# Antibody Fv replacements against a Nitrospirota DUF5666 domain-containing protein

Target sequence: MMRRLFGILFFLVLFSPVSWAHEGSAHIMGTVTEIAADHVVVQTTDAKTVTIKTTAKTSYRTTKEASSRDALKVGHRVVAEVTKDATGMTASELRFSSVPPKPGAH

Starting Fv: VH: QVQLKESGPGLVAPSQSLSITCTVSGFSLTDYEDHWVRQPPGKGLEWLGVILDSGGTGYNSALMSRVSISKDNSKSQVFLKMKSLQTDDTAMYYCARELLSDETMSFAIDYWGQGTSVTVSS VL: QAVVTQESALTTSPGETVTLTCRSSTGAVTGSTDVNWVQEKPDHLFTGLIGGMGIRLPGVPARFSGSLIGDKAALTITGAQTEDEAIYFCALQGYDSMVFGGGTKLTVL

Predicted complex (target, then binder):
Amino acid sequence: MMRRLFGILFFLVLFSPVSWAHEGSAHIMGTVTEIAADHVVVQTTDAKTVTIKTTAKTSYRTTKEASSRDALKVGHRVVAEVTKDATGMTASELRFSSVPPKPGAH
Amino acid sequence: QVQLKESGPGLVAPSQSLSITCTVSGFSLTDYEDHWVRQPPGKGLEWLGVILDSGGTGYNSALMSRVSISKDNSKSQVFLKMKSLQTDDTAMYYCARELLSDETMSFAIDYWGQGTSVTVSS
Amino acid sequence: QAVVTQESALTTSPGETVTLTCRSSTGAVTGSTDVNWVQEKPDHLFTGLIGGMGIRLPGVPARFSGSLIGDKAALTITGAQTEDEAIYFCALQGYDSMVFGGGTKLTVL
Repeated sequence: MMRRLFGILFFLVLFSPVSWAHEGSAHIMGTVTEIAADHVVVQTTDAKTVTIKTTAKTSYRTTKEASSRDALKVGHRVVAEVTKDATGMTASELRFSSVPPKPGAH
Repeated sequence: QVQLKESGPGLVAPSQSLSITCTVSGFSLTDYEDHWVRQPPGKGLEWLGVILDSGGTGYNSALMSRVSISKDNSKSQVFLKMKSLQTDDTAMYYCARELLSDETMSFAIDYWGQGTSVTVSS
Repeated sequence: QAVVTQESALTTSPGETVTLTCRSSTGAVTGSTDVNWVQEKPDHLFTGLIGGMGIRLPGVPARFSGSLIGDKAALTITGAQTEDEAIYFCALQGYDSMVFGGGTKLTVL
């Protein structure tokens, strides 16, 4: 019976490699479809819907200068730098145009 | 003049690691993103990963257990490391710059290095 | 895992208009899709032509244009020149990845 319990412990070893898959940074490109207090929803360039968490540490900028969360609007095309983990994606940075988005533009 | 130049070992034995350096000039790595792409002989292009202006990285999911990208902004160098090389890792390896267009908030891959040949053979 | 498909080869003549296409296995290429077009000339000389949303990169001749045709991305060369003989790759930047097409070899005779 003890060898089969060690076989269950091998499943714990399989969880260790998951940290490698979740520690990479990436960028997500798309159009903001929803802005909430703690997240934004983005339709990506390949037509998938992604929820991106935002925190007090999330920075907001244009291509050239710092901006604010208040300047981000639904319809903005964004480039988000994200960190993935088992709970989802969290933005370290959201970049967007300094120009307000056109209604319904894609 | 924007330029990118790859420098690598040329020949690597199977199961060994690869290190390639991309040296850039005419722009700052703090303002642009850099990609690594490879082309096996007689085949198309395969994306390996990107390093962002911030230093964050993204990788091809099929390769991410073996690929690492880093940079030194002060030396204008981007580094590609790959471990556990096999013969099918034989390719031309390129670094390429990515420009973010403010007009469209979209990316453009504009400048490429000349590439460096890597052969994995005993 | 997206697969990006291009014509393997096309032949044209100087002065003709030719259109190269780029299709994704994951669905239609839309106006919000970030499509890049890259030219490869002999001796592994790669040059960006078209950036996302069809923006022509600086120094690229005006005969090159990027667009959408139906559910595909398209590179159109209006009035092809002999120096346009090359391999053309599209790249689709998707959800946390980038995928290149297989490349189209354009011959200008």

The target is a DUF5666 domain-containing protein from Nitrospirota. The site combines nonpolar strand residues (Ile28, Met29, Val79, Phe96) with charged neighbours (Arg61, Arg77, Glu81, Arg95) and adjoining loops. At the start, heavy Met105 lies among Arg77, Val79, Arg95 and Phe96, heavy Asp53 pairs with Arg61 and Arg95, and light Asp34 pairs with Arg77.

All structures and effects described here are computed, and no binding was measured. Numbering is sequential along each chain. Binder residues are marked heavy or light, and unmarked residues belong to the target. Each trial is compared with the baseline, the best design up to that point.

## Trial 1: heavy G56S and M105L

With heavy G56S in CDR-H2 and M105L in CDR-H3, predicted binding is weaker. Heavy Gly56 only grazes Ser25 and Glu81, while heavy Met105 is extensively packed. The variant cannot be placed reliably on the target, so contacts offer no explanation. The starting design remains the baseline.

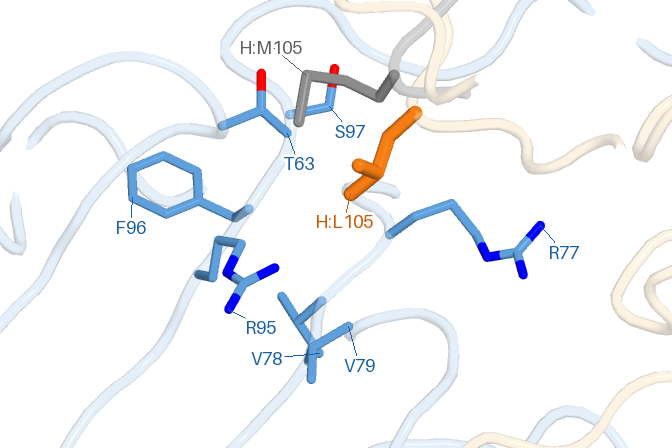
Heavy M105L near Arg77, Val79, Arg95 and Phe96, with the old side chain gray, the new one orange and target residues blue. These views use one predicted model apiece and draw its polar contacts as dashes; the text goes by what most predictions agree on, which may be fewer bonds.

## Trial 2: heavy E33L and G56S, light T33A

Heavy E33L and G56S with light T33A are predicted to be advantageous, and all are kept. Heavy Ser56 rests against Glu81, which glycine hardly reaches. In CDR-H1, heavy Leu33 gives up the glutamate's salt bridge to Arg95. In CDR-L1, light Ala33 trades a hydrogen bond with the Thr45 backbone for packing on Arg77. Light Tyr95 also gains a backbone hydrogen bond with Met29. Closer fit may outweigh the lost charge pairing.

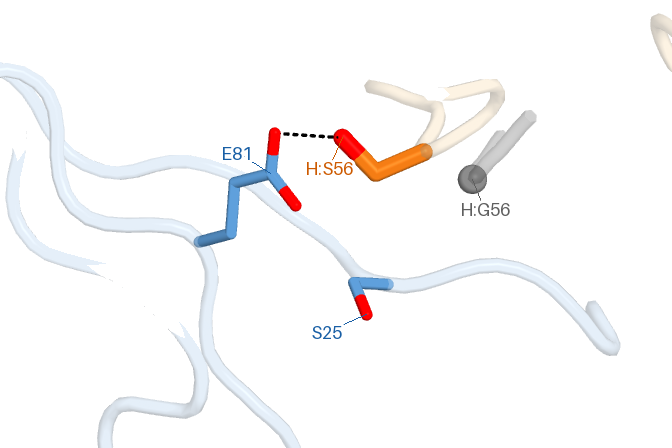
Heavy G56S beside Ser25 and Glu81.

## Trial 3: heavy E98A, M105L and A108S, light D96N

For heavy E98A, M105L and A108S with light D96N, the predicted effect is positive, and the set enters the baseline. Heavy Leu105 keeps the backbone hydrogen bond to Arg77 and most of the methionine's packing, exchanging Thr63 for Val78. Leucine is thus compatible with this patch, despite trial 1. Heavy positions 98 and 108, also in CDR-H3, make no lasting target contact, and light position 96 in CDR-L3 only brushes the surface. Heavy Asp102 and Glu103 gain backbone bonds with Ser98, but no single replacement can be credited.

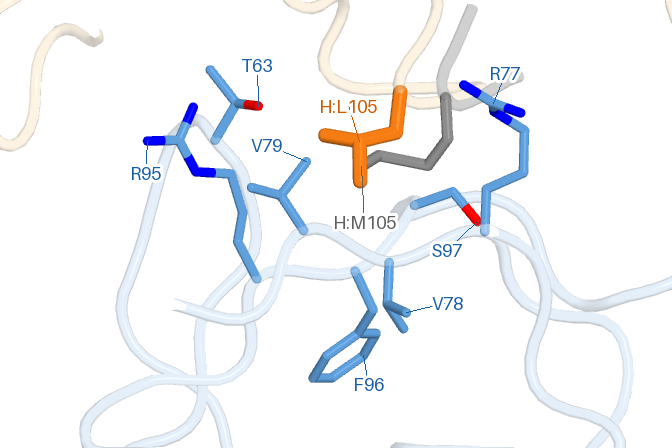
Heavy M105L among Arg77, Val78, Val79, Arg95 and Phe96.

## Trial 4: light S32G, A33T and N96D

Light S32G, A33T and N96D are predicted to be tolerated, with essentially no change, and the baseline stands. Light Gly32 gains a backbone hydrogen bond to Arg77, light Thr33 loses the alanine's packing there, and light Asp96 stays marginal. Since two of these restore starting residues, the earlier gains may owe more to the heavy chain.

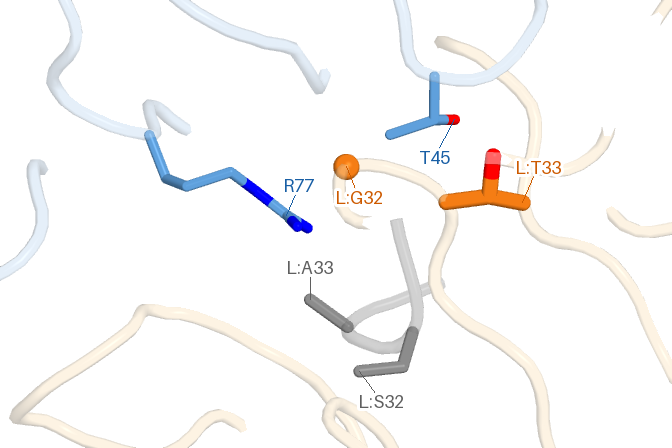
Light S32G and A33T near Thr45 and Arg77, with the old binder laid onto the new pose.

## Trial 5: heavy S56R and D102H

Heavy S56R with D102H makes predicted binding weaker and is not kept. Heavy Arg56 forms a salt bridge with Glu81, but the serine's hydrogen bond to His27 disappears, as does the bond from heavy Ser54 to Glu81. In CDR-H3, heavy Asp102 bonds with Thr62, Thr63, Lys64 and Ser98, whereas histidine retains only a backbone bond to Thr63. The new charge pair apparently cannot repay these losses.

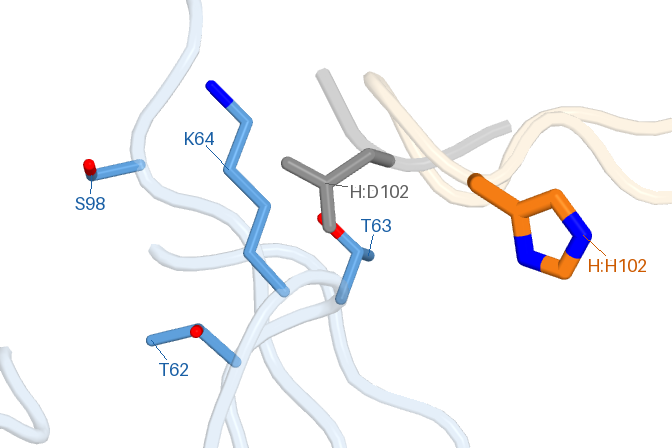
Heavy D102H beside Thr62, Thr63, Lys64 and Ser98.

## Trial 6: heavy S56I, T57R and D102Y, light A33Y

Combining heavy S56I, T57R and D102Y with light A33Y is predicted to be severely damaging, and the set is dropped. No dependable pose emerges, so the cause is uncertain. Every replacement adds bulk, including at heavy Thr57, which skims Ser25 to His27, and two remove the hydrogen-bonding side chains of heavy Ser56 and Asp102.

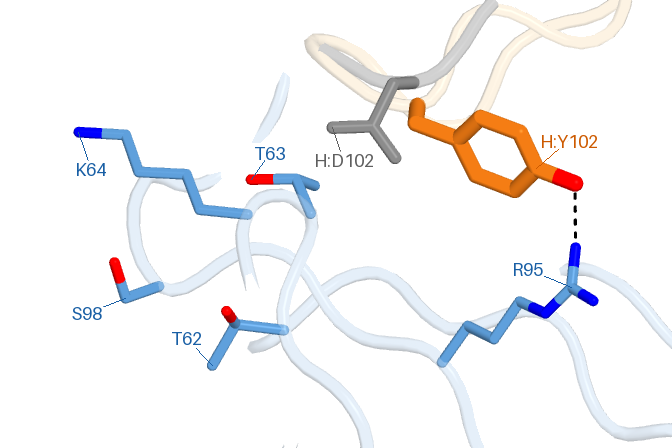
Heavy D102Y near Thr62, Thr63, Lys64, Arg95 and Ser98.

## Trial 7: heavy S56G and T104V, light T30A and Y95F

Heavy S56G and T104V with light T30A and Y95F have a negative predicted effect, leaving the baseline unchanged. Heavy Gly56 cannot make the serine's hydrogen bonds to His27 and Glu81. In CDR-L3, light Phe95 still packs on Ile28 and Thr44 but lacks the backbone bond with Met29. These losses are plausible causes, since heavy Val104 preserves its backbone bond to Arg77 and light position 30 remains peripheral.

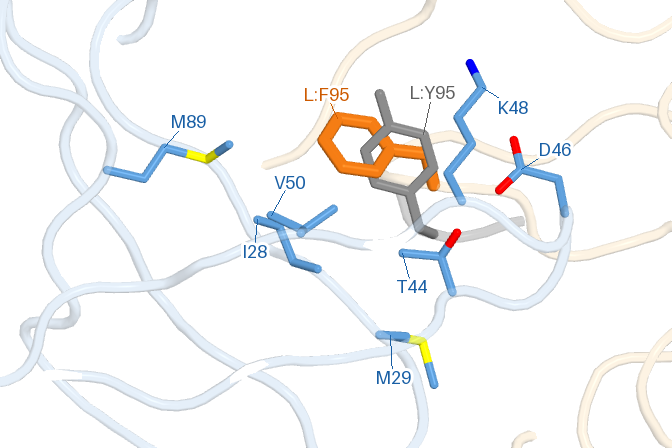
Light Y95F near Ile28, Met29, Thr44, Lys48 and Val50.

## Trial 8: heavy G55R and S106D

With heavy G55R and S106D, predicted binding is much weaker, and neither is retained. Heavy Arg55 scarcely reaches Ser25, and heavy Asp106, like the serine, only brushes Arg77. Neither charge finds a partner, while heavy Asp102 and Glu103 lose backbone bonds with Ser98. Disturbed CDR conformations are a possible cause, as glycine permits turns that other residues resist.

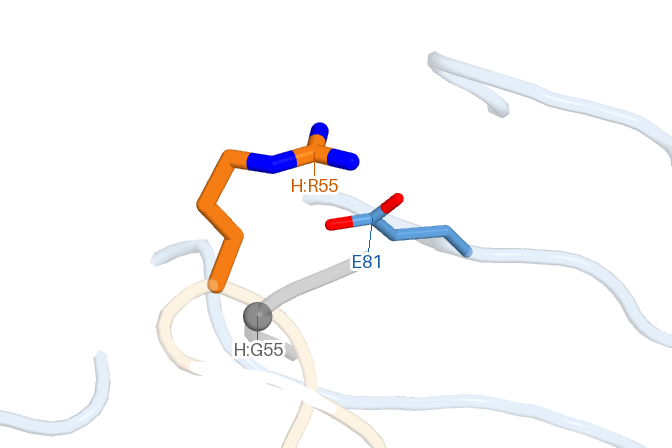
Heavy G55R near Glu81.

## Trial 9: heavy D110S, light V35P

Heavy D110S in CDR-H3 and light V35P in CDR-L1 give stronger predicted binding and join the baseline. Neither position contacts the target steadily, before or after. Elsewhere, heavy Asp31 in CDR-H1 gains salt bridges with Arg61 and Arg95 and packs on Thr63, while light Ala33 leaves Arg77. The benefit is presumably indirect, through the positioning of the binding loops.

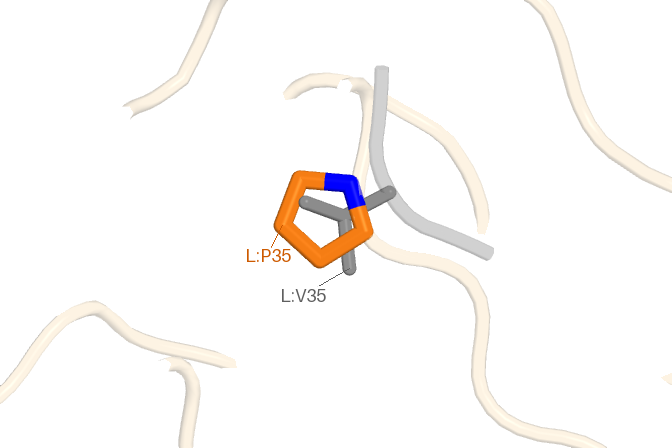
Light V35P, with no target residue close enough to be drawn.

## Trial 10: heavy D31I and L100D

Heavy D31I with L100D leaves predicted binding about the same and is not adopted. Heavy Ile31 loses the salt bridges but still packs on Thr63 and Arg95. Heavy position 100 in CDR-H3 stays marginal, and heavy Glu103 gains packing on Thr63 and Lys64. The salt bridges therefore seem replaceable when other contacts compensate.

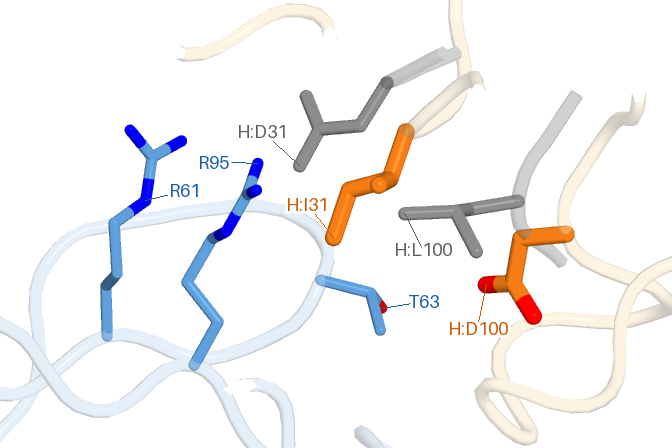
Heavy D31I and L100D near Arg61, Thr63 and Arg95.

## Trial 11: heavy D31Q and L105G

The predicted effect of heavy D31Q and L105G is strongly negative, and the baseline holds. Heavy Gln31 exchanges salt bridges for hydrogen bonds to Arg95 and the Thr63 backbone. Heavy Gly105 loses the leucine's packing across Val78, Val79, Arg95 and Phe96, along with the backbone bond to Arg77. Given trial 10, uncovering this nonpolar patch is the likelier cause.

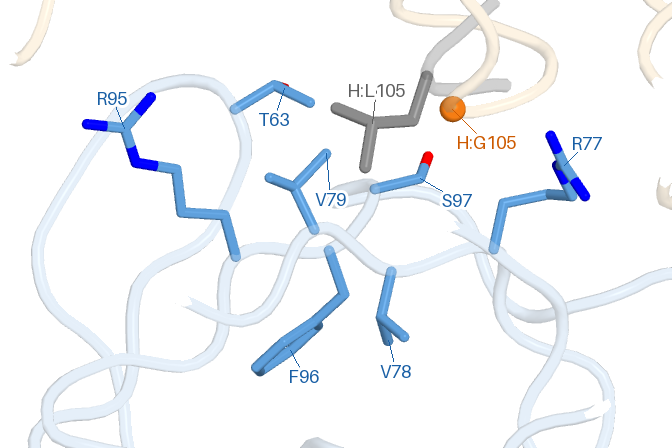
Heavy L105G among Arg77, Val78, Val79, Arg95 and Phe96.

## Trial 12: heavy L52H and S54F

Heavy L52H and S54F, both in CDR-H2, are predicted to be highly damaging and are discarded. Heavy His52 bonds to the His27 backbone but loses the leucine's packing on Met29. Heavy Phe54 lies against Ser25 and Glu81 without the serine's hydrogen bond. The binder shifts, breaking the salt bridges from heavy Asp31 to Arg61 and heavy Asp53 to Arg95. The rings may be too bulky for the original arrangement.

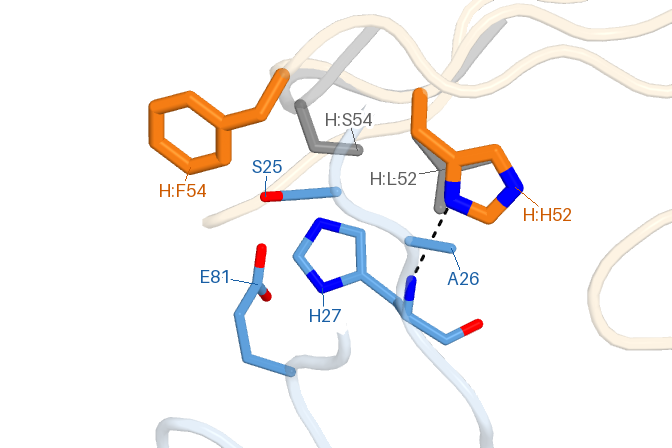
Heavy L52H and S54F near Ser25, Ala26, His27 and Glu81, with the old binder laid onto the new pose.

## Trial 13: heavy S54T and L105F

With heavy S54T and L105F, predicted binding is stronger, and both are carried forward. Heavy Thr54 keeps the hydrogen bond to Glu81 and adds packing, as its extra methyl group allows. Heavy Phe105 retains the leucine's contacts and also reaches Thr63. A broad ring plausibly suits a surface of valines and the aliphatic parts of arginines, although the two contributions cannot be separated.

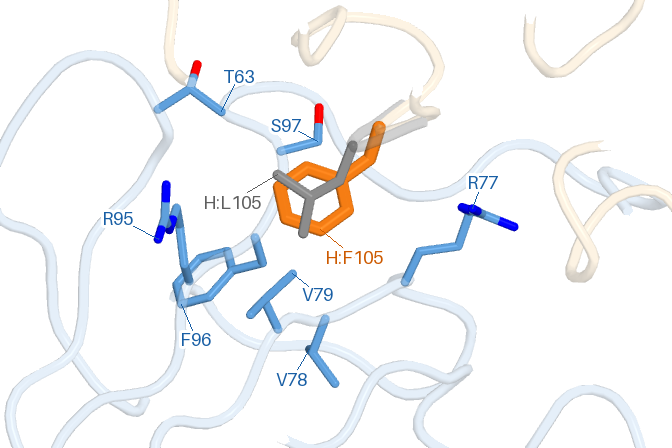
Heavy L105F among Thr63, Arg77, Val79, Arg95 and Phe96.

## Trial 14: heavy L100Y, light Y95V

Heavy L100Y with light Y95V has a negative predicted effect and is set aside. Heavy Tyr100 extends the leucine's packing from Thr63 to Val79 and Arg95. Light Val95 keeps the tyrosine's contacts with Ile28, Met29 and Thr44 and adds a backbone bond to Thr45. However, heavy Phe107 leaves Val79 and heavy Leu52 leaves Met29, so the new contacts may come at the expense of better ones.

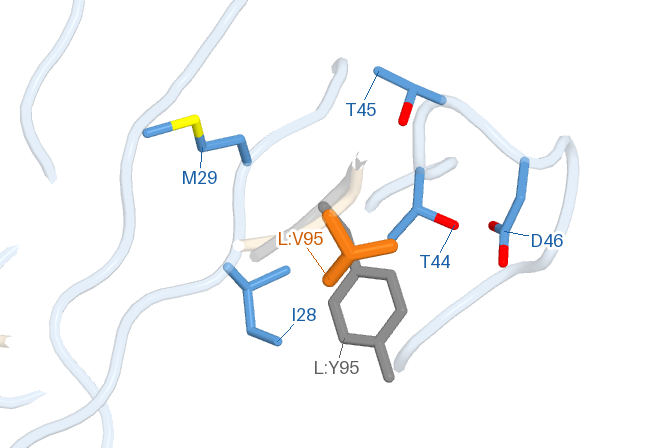
Light Y95V near Ile28, Met29, Thr44 and Thr45.

## Trial 15: heavy D31W and F105D

Heavy D31W and F105D make predicted binding far weaker, and neither is kept. Heavy Trp31 packs more widely, reaching Thr62 and Phe96, but forms no salt bridges. Heavy Asp105 bonds to the Arg77 backbone yet abandons Val78, Val79, Arg95 and Phe96. Despite the flanking arginines, this patch appears to need nonpolar bulk more than an opposite charge.

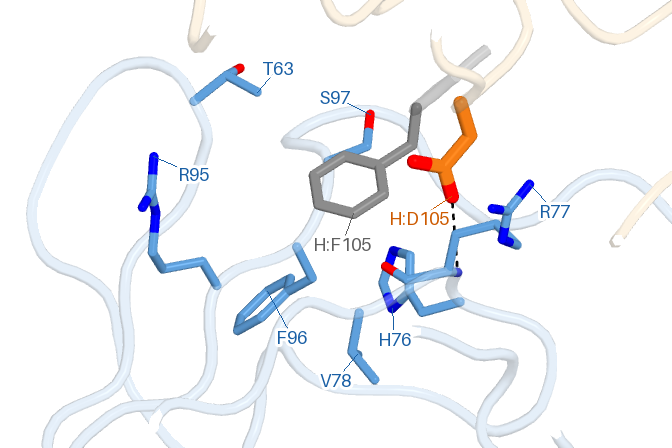
Heavy F105D near Arg77, Val78, Arg95 and Phe96.

## Trial 16: heavy D31E and E103W, light N96G

For heavy D31E and E103W with light N96G, the predicted effect is sharply negative, and the baseline is retained. The pose moves, and the longer heavy Glu31 pairs with Lys64 instead of Arg61 and Arg95. Heavy Trp103 swaps a salt bridge with Lys102 for packing on His106, and light Gly96 loses the asparagine's contact with His27. Heavy Ser56 also loses its bond to His27, suggesting a widespread disturbance.

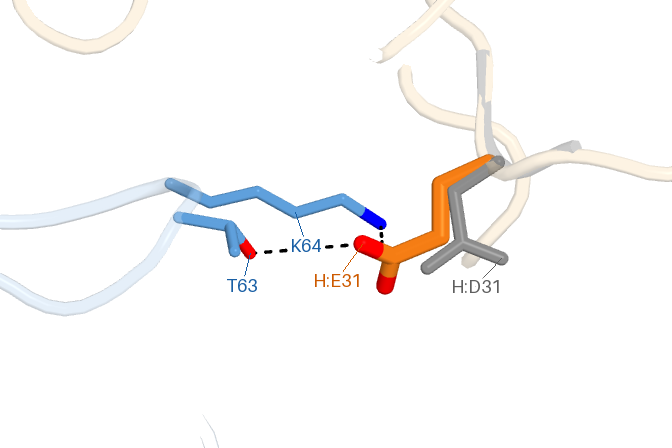
Heavy D31E beside Thr63 and Lys64, with the old binder laid onto the new pose.

## Trial 17: heavy L33I and L100H

Heavy L33I and L100H are predicted to be very damaging and are not adopted. Heavy Ile33 loses only a glancing contact with Met29, and heavy His100 packs on Thr63 as leucine does. Heavy Asp31 and Asp102 lose packing on Thr63, and heavy Leu52 on Met29, but these changes do not readily explain so large an effect.

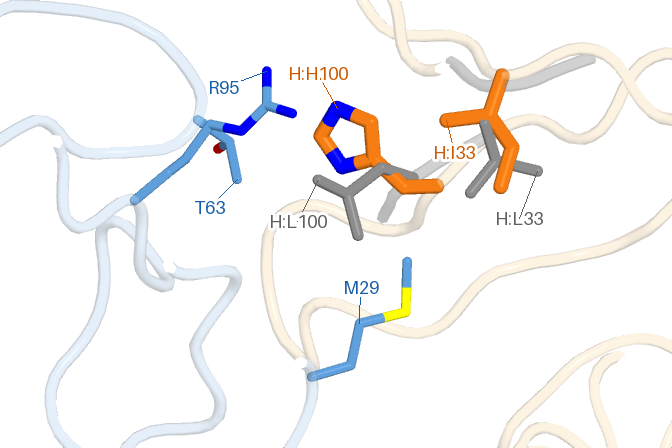
Heavy L100H and L33I near Met29, Thr63 and Arg95.

## Final design

The best design comes from trial 13. Relative to the start, it carries heavy E33L, S54T, G56S, E98A, M105F, A108S and D110S, and light T33A, V35P and D96N. Its predicted binding is far stronger, and its interface is modelled with confidence.

Final Fv: VH: QVQLKESGPGLVAPSQSLSITCTVSGFSLTDYLDHWVRQPPGKGLEWLGVILDTGSTGYNSALMSRVSISKDNSKSQVFLKMKSLQTDDTAMYYCARALLSDETFSFSISYWGQGTSVTVSS VL: QAVVTQESALTTSPGETVTLTCRSSTGAVTGSADPNWVQEKPDHLFTGLIGGMGIRLPGVPARFSGSLIGDKAALTITGAQTEDEAIYFCALQGYNSMVFGGGTKLTVL

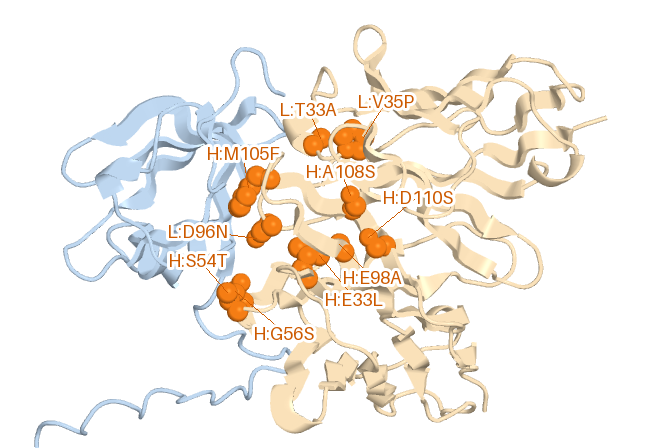
The final complex, with the target pale blue, the binder pale orange and side chains that differ from the start as orange spheres.

## What the predictions favor

Most trials combine replacements, so these preferences are inferences. The predictions favor a large nonpolar side chain at heavy position 105, with phenylalanine in the best design, covering the patch around Val79 and Phe96 while its backbone bonds to Arg77. Heavy Leu52 and Phe107 cover Met29, and light Tyr95 packs on Ile28 and Thr44.

Around this core, compact polar residues are favored: hydroxyl groups at heavy positions 54 and 56 for Glu81 and His27, and heavy Asp102 for Thr63 and Ser98. Heavy Asp31, heavy Asp53 and light Asp34 meet the target's arginines, although the charge at heavy position 31 appears negotiable.

The predictions argue against glycine or aspartate at heavy position 105, bulky replacements in CDR-H2, and rings at heavy positions 100 and 102. A new salt bridge or wider packing is best avoided when it displaces contacts that already fit.